# Shaping a nanobody against a Peribacillus DUF4183 protein

The target is a DUF4183 domain-containing protein from Peribacillus, possibly just one domain of it: MPKRVVAYEFYAVANGCQRVFVEEDGITDIEKQVIPDPAKVSYMNLFINGVLQPHDNYTVEAGKLTLNTVDAPITGTPIILQTIII

The starting binder is a nanobody: QVQLQESGGGLVQPGGSLRLSCAASGSIFSIIFIGWYRQAPGKQRELVAAIIGKTKIKYADSVKGRFTISRDNAKNTVYLQMNSLKPEDTAVYYCTALVYGEVGLYWGQGTQVTVSS

Modelled complex:
Amino acid sequence: MPKRVVAYEFYAVANGCQRVFVEEDGITDIEKQVIPDPAKVSYMNLFINGVLQPHDNYTVEAGKLTLNTVDAPITGTPIILQTIII
Amino acid sequence: QVQLQESGGGLVQPGGSLRLSCAASGSIFSIIFIGWYRQAPGKQRELVAAIIGKTKIKYADSVKGRFTISRDNAKNTVYLQMNSLKPEDTAVYYCTALVYGEVGLYWGQGTQVTVSS
């Protein structure tokens, strides 16, 4: 049988100083925004302003994304946490 | 795929007005962020104004009260009305979109706005 891949994204927009994002920070008027437990998914990618981040630049817990970057993203920067389940 | 086409840039005197347009085409019903960035010579690209989701609007502090972003969903077009223009507003203005289900940003080719006497 062909493998089924499930992908979904958490979308937020930075405010210039925010490093901790919770599900309520997502763009909620489109789809339910989920930050899953990383132990229950295959892998994750974080994009800041469209640039893929090394895993050392962030940590994920169920419901919580924390940025470890040198500077917080500037106001208006798209933050995208992609989740893949294989 | 989404294509973004900017128009409306030009040369204007300080205190003048311009209206930029960004026509979106392709798979546009999934756009979750659309807005305007600008880049002046020797500076980093910065957000000017954006529509986030259906109704949330964000402006850079430097343009608040002078610029207005709006959307005409029937024409799939986003506008930036720029009033009380200053020489500091001189830049290339880019239309930018984020599409649900994708991780990359879409950028237009840019339109030059020059504010000079």

The site combines target strand residues, including Y11, V13, F47, G76, P78 and I80, with loop residues such as I27, D29, I30 and E31. Numbering runs sequentially along each chain, without an antibody scheme. All structures and binding effects here are computed predictions, not measurements. Each variant is compared with the parent sequence, the best design so far, and only those scoring above it are carried forward.

## Y100H/G101Y/L105V

What happens when CDR3 takes Y100H/G101Y/L105V? The variant scores below the parent sequence. In the parent, Y100 lies against target Y11, I30 and E31, G101 hydrogen-bonds to Y11 through its backbone, and L105 meets P78. The variant cannot be placed reliably, and no single swap can be blamed.

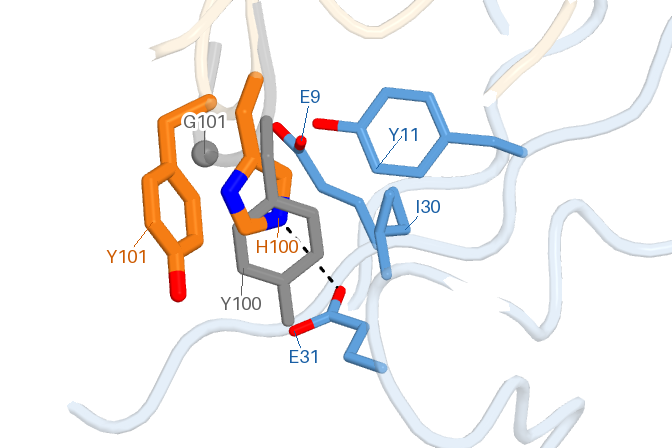
Y100H/G101Y near target E9, Y11, I30 and E31, with old side chains gray, new ones orange and target residues blue. These views use one predicted model apiece and draw its polar contacts as dashes; the text follows the consensus of the predictions, so the two can differ.

## I32T/L98D

How does I32T/L98D fare? It falls below the parent sequence. I32 in CDR1 contacts target Y11 and I30, while L98 in CDR3 contacts Y11 and I80. The new pose is uncertain, but polar groups, especially a charged aspartate, plausibly suit this nonpolar surface poorly.

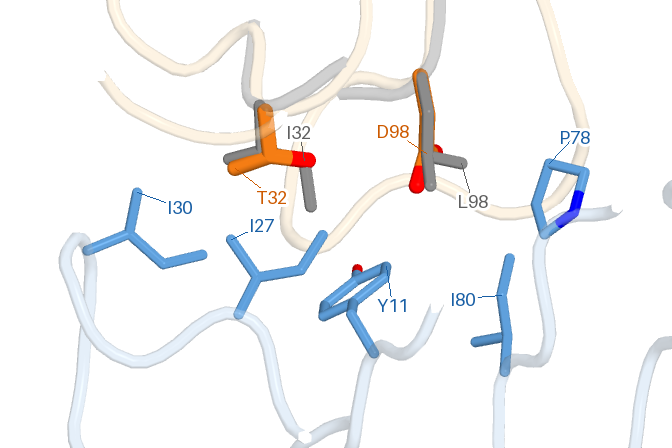
I32T/L98D overlaid on the parent's pose, with target Y11, I27, I30, P78 and I80.

## F33K

What does F33K do in CDR1? It scores above the parent sequence and takes its place. Phenylalanine rested against target V13. Lysine keeps that contact and also reaches G76, hydrogen-bonding to its backbone, a likely benefit of a long chain with a polar tip. Elsewhere, binder V103 gains a backbone hydrogen bond with target G50, while binder K54 loses its bond to D29.

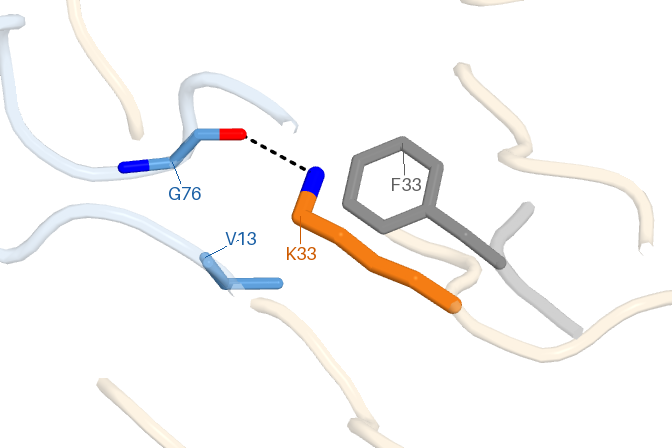
F33K with target V13 and G76.

## I32L

Does I32L, a change between isomers, matter? The variant lands far below the parent sequence. Isoleucine sits against target Y11, I27 and T28, and with leucine no dependable pose emerges. The contacts do not explain so large a drop.

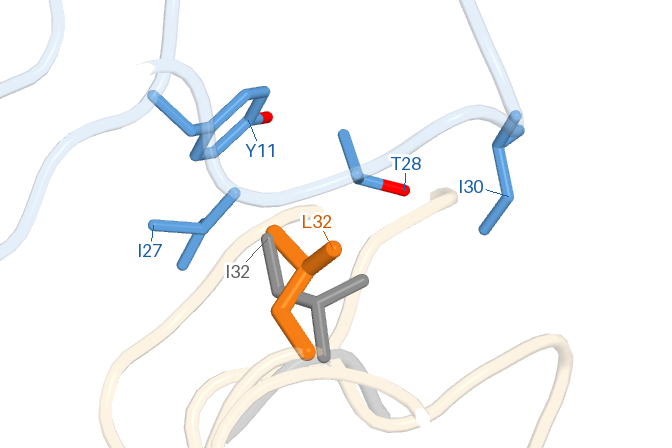
I32L overlaid on the parent's pose, with target Y11, I27, T28 and I30.

## V103G

What about V103G in CDR3? This scores far below the parent sequence. Valine contacts target F47, G50 and I80, besides bonding to the G50 backbone. Glycine removes the side chain and probably loosens the loop, and the variant has no convincing placement.

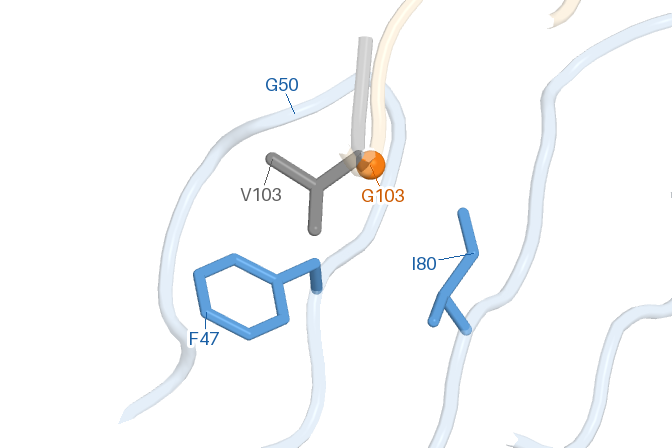
V103G overlaid on the parent's pose, with target F47, G50 and I80.

## F29Y/I52V/G104L

Where does F29Y/I52V/G104L, spanning all three CDRs, end up? It comes in below the parent sequence, with an uncertain pose. F29 and G104 only graze the target, whereas I52 lies against target V13 and I27. Shortening it could weaken that packing, though the added bulk elsewhere may also matter.

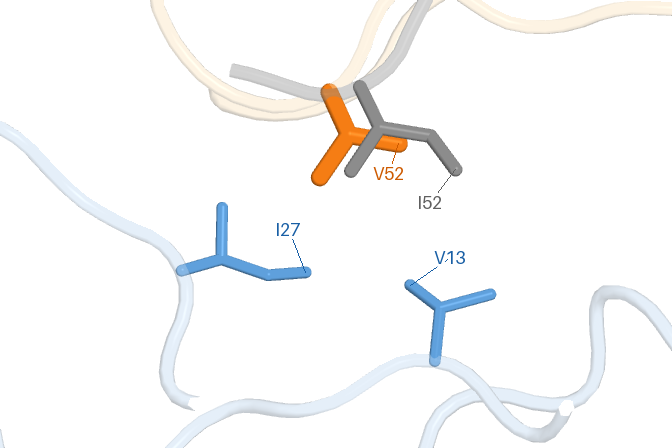
I52V with target V13 and I27.

## I32L/K58M

What follows from I32L/K58M? The pair scores above the parent sequence and is carried forward. L32 retains target Y11 and I27, trading T28 for I30. In CDR2, K58 only brushed target T75, while M58 settles against T75 and V13. Binder K54 regains its bond to D29.

Since I32L alone scores far below the same parent, K58M makes the difference here, perhaps because an uncharged chain sits more comfortably beside V13.

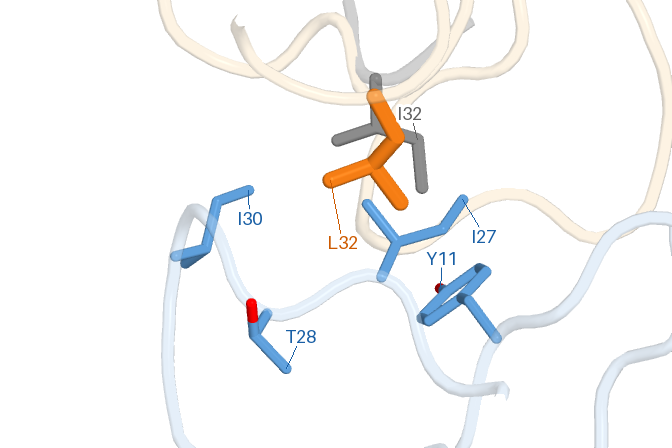
I32L with target Y11, I27, T28 and I30.

## I52M

How does CDR2 respond to I52M? The score drops below that of the parent sequence. Isoleucine spans target V13 and I27, but methionine keeps only V13, and binder K33 loses its packing against G76. A branched side chain of isoleucine's size seems to fit this gap better.

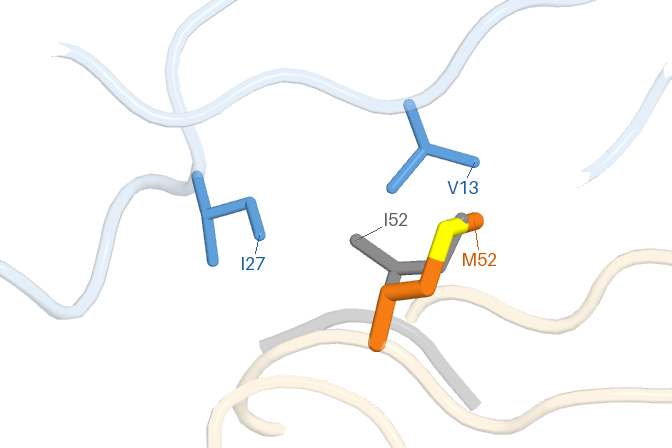
I52M with target V13 and I27.

## L98I

What comes of L98I in CDR3? It scores far below the parent sequence. Leucine rests against target P78, and the isoleucine variant cannot be positioned with confidence. Both are nonpolar, so the cause may be branching closer to the backbone.

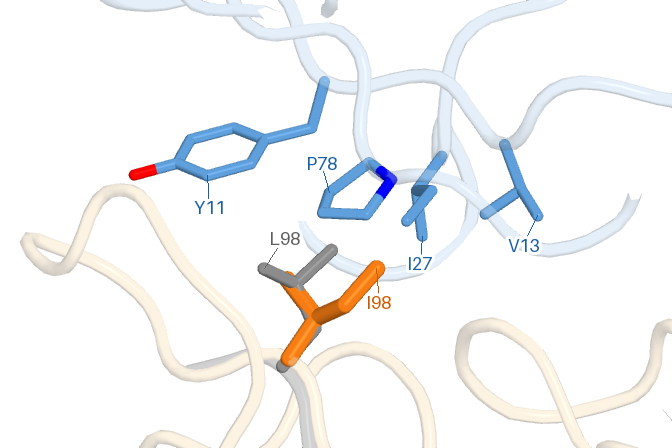
L98I with target Y11, V13, I27 and P78.

## L105Q

And L105Q, later in CDR3? The variant rises above the parent sequence and replaces it. Glutamine keeps leucine's contact with target P78, and binder V103 picks up packing against I80. No new hydrogen bond appears, so the benefit may come from a small adjustment of the loop.

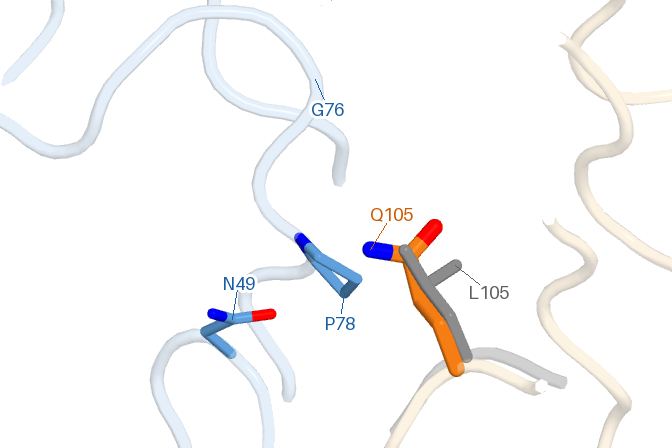
L105Q with target N49, G76 and P78.

## F29S/I31S/I34L

What does CDR1 make of F29S/I31S/I34L? This scores above the parent sequence, and all three swaps stay. None of these positions had a stable target contact, and afterward only S31 grazes I30. Binder K54 gains packing against target I30, while K33 loses V13 and framework residues Y37 and L47 lose packing against G76. These contacts do not readily explain the gain.

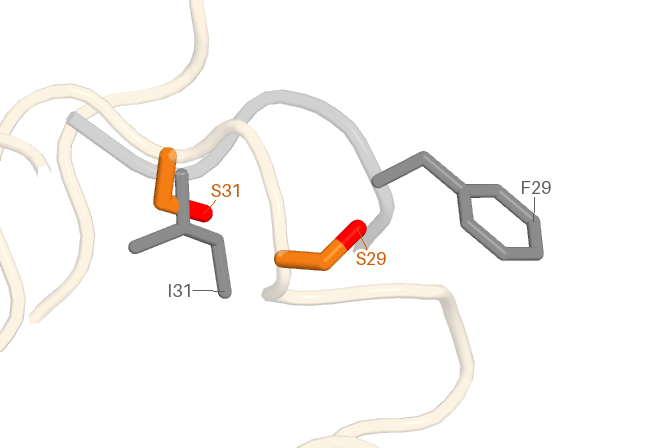
F29S/I31S, with no target residue close enough to be drawn.

## Y100N

What does Y100N change in CDR3? It scores about level with the parent sequence, which stays. The tyrosine ring lies against target Y11 and E31, whereas asparagine hydrogen-bonds to Y11. Binder L98 also gains contact with I80. Together these may offset the missing ring.

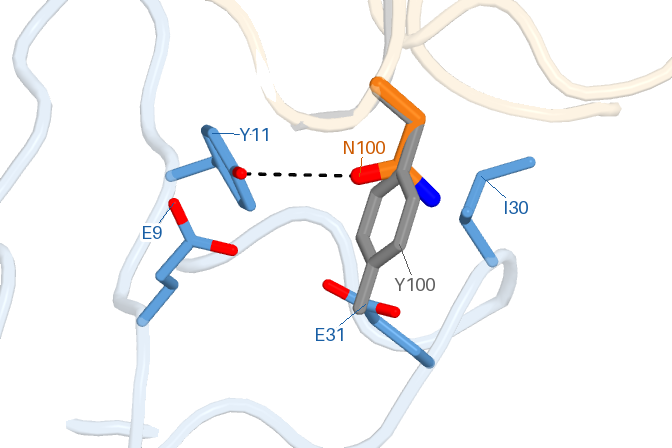
Y100N with target E9, Y11, I30 and E31.

## T55N/E102H

How does T55N/E102H compare? It ends up below the parent sequence. Position 55 in CDR2 skims target D29 before and after. In CDR3, E102 lightly touches target Y11 and I80, and H102 only I80. Such faint contacts leave the decline unexplained.

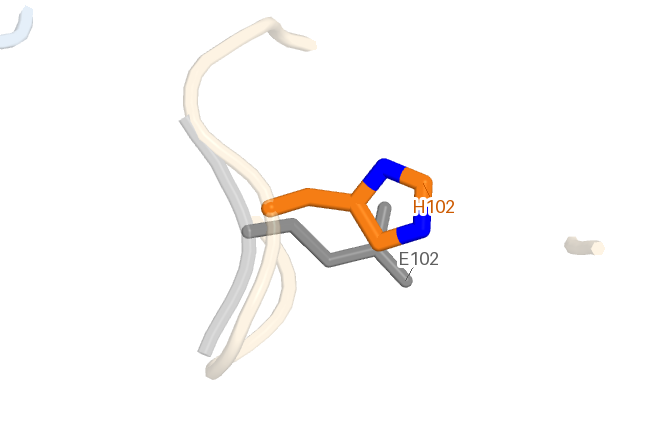
E102H, with no target residue close enough to be drawn.

## V103N

What is the effect of V103N? The variant scores below the parent sequence. Valine bridges target F47 and I80, while asparagine holds only F47. Together with the glycine result, this suggests that the patch prefers a nonpolar side chain.

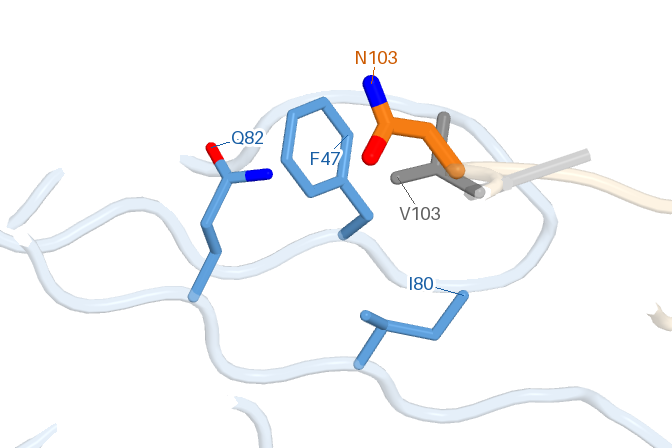
V103N with target F47, I80 and Q82.

## G101E/V103G/Q105N

Where does G101E/V103G/Q105N leave the design? It sits far below the parent sequence, without a trustworthy pose. These CDR3 positions supply the parent's backbone bond to target Y11 and its packing against F47, I80 and P78. V103G alone was costly in an earlier parent, but the three effects cannot be separated here.

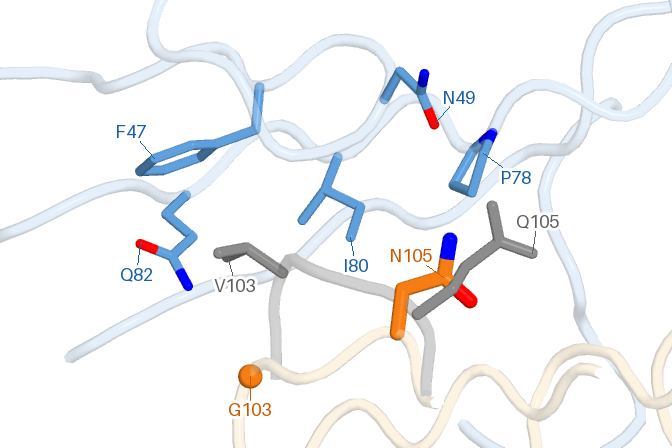
V103G/Q105N overlaid on the parent's pose, with target F47, N49, P78, I80 and Q82.

## G101E

What does G101E do by itself? It scores far below the parent sequence. Glycine bonds to target Y11 through its backbone, and the glutamate variant finds no reliable placement. A side chain may crowd the interface or disfavor the loop's shape, which would also fit the variant containing G101Y.

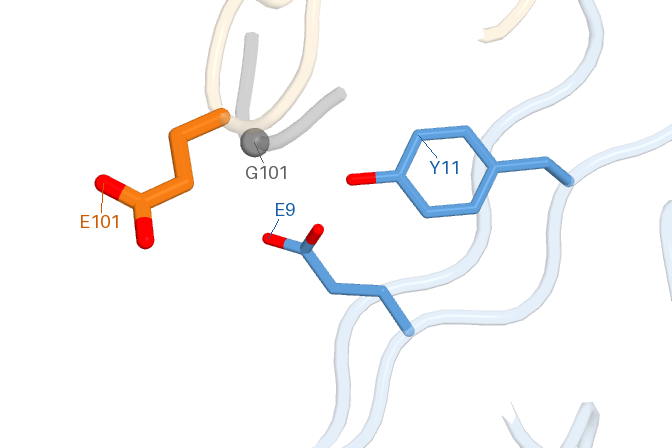
G101E with target E9 and Y11.

## K54W/M58F/Y100W

What do the aromatic swaps K54W/M58F/Y100W bring? The result is far below the parent sequence, and its pose is unresolved. In the parent, K54 contacts target D29 and I30, M58 now only brushes V13, A14 and T75, and Y100 meets Y11 and E31. Larger rings may crowd these spots, though none is tested alone.

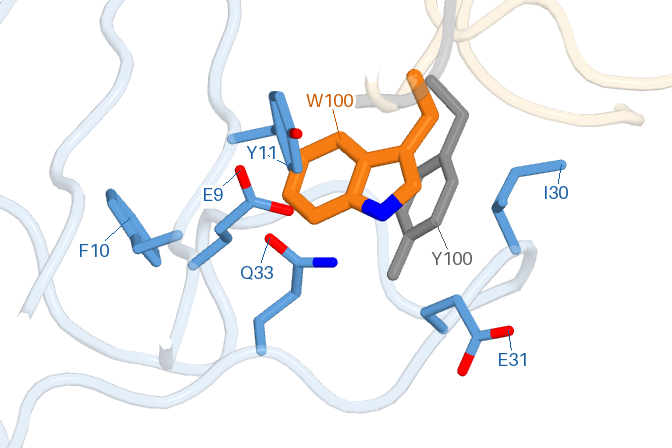
Y100W overlaid on the parent's pose, with target E9, F10, Y11, I30, E31 and Q33.

## What this target wants

The best design carries F29S/I31S/I32L/F33K/I34L/K58M/L105Q: QVQLQESGGGLVQPGGSLRLSCAASGSISSSLKLGWYRQAPGKQRELVAAIIGKTKIMYADSVKGRFTISRDNAKNTVYLQMNSLKPEDTAVYYCTALVYGEVGQYWGQGTQVTVSS

It scores far above the start, and its predicted interface is moderately confident.

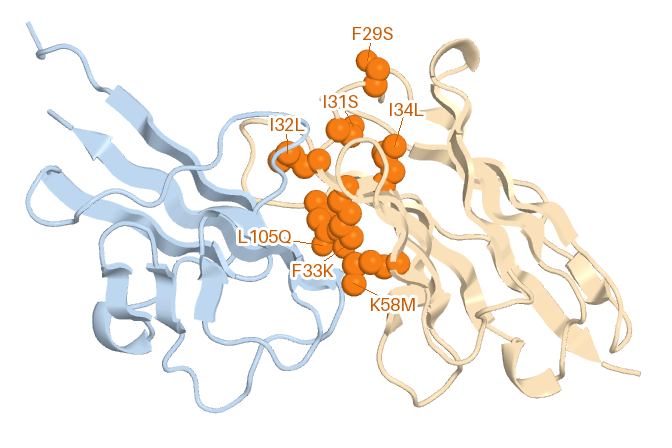
The final complex, with the target pale blue, the binder pale orange and side chains that differ from the start as orange spheres.

The predictions favor closely fitted nonpolar side chains: binder I52 against target V13 and I27, L98 against P78, and V103 across F47 and I80. Binder L32 covers Y11, I27 and I30, but is favored only in company with M58.

Around these, the modelled hydrogen bonds involve backbones. Binder K33 and Y37 reach the backbone of target G76, K54 has a backbone bond with D29, and G101, best left as glycine, bonds to Y11. Polar side chains have a place too, with glutamine favored beside P78 at binder position 105 and asparagine about equal to tyrosine at 100.

The predictions argue against adding a side chain at 101, removing the one at 103 or making it polar, and loading several larger rings onto the interface at once. Even conservative swaps at 52 and 98 score lower, so shape appears to matter as well as hydrophobicity.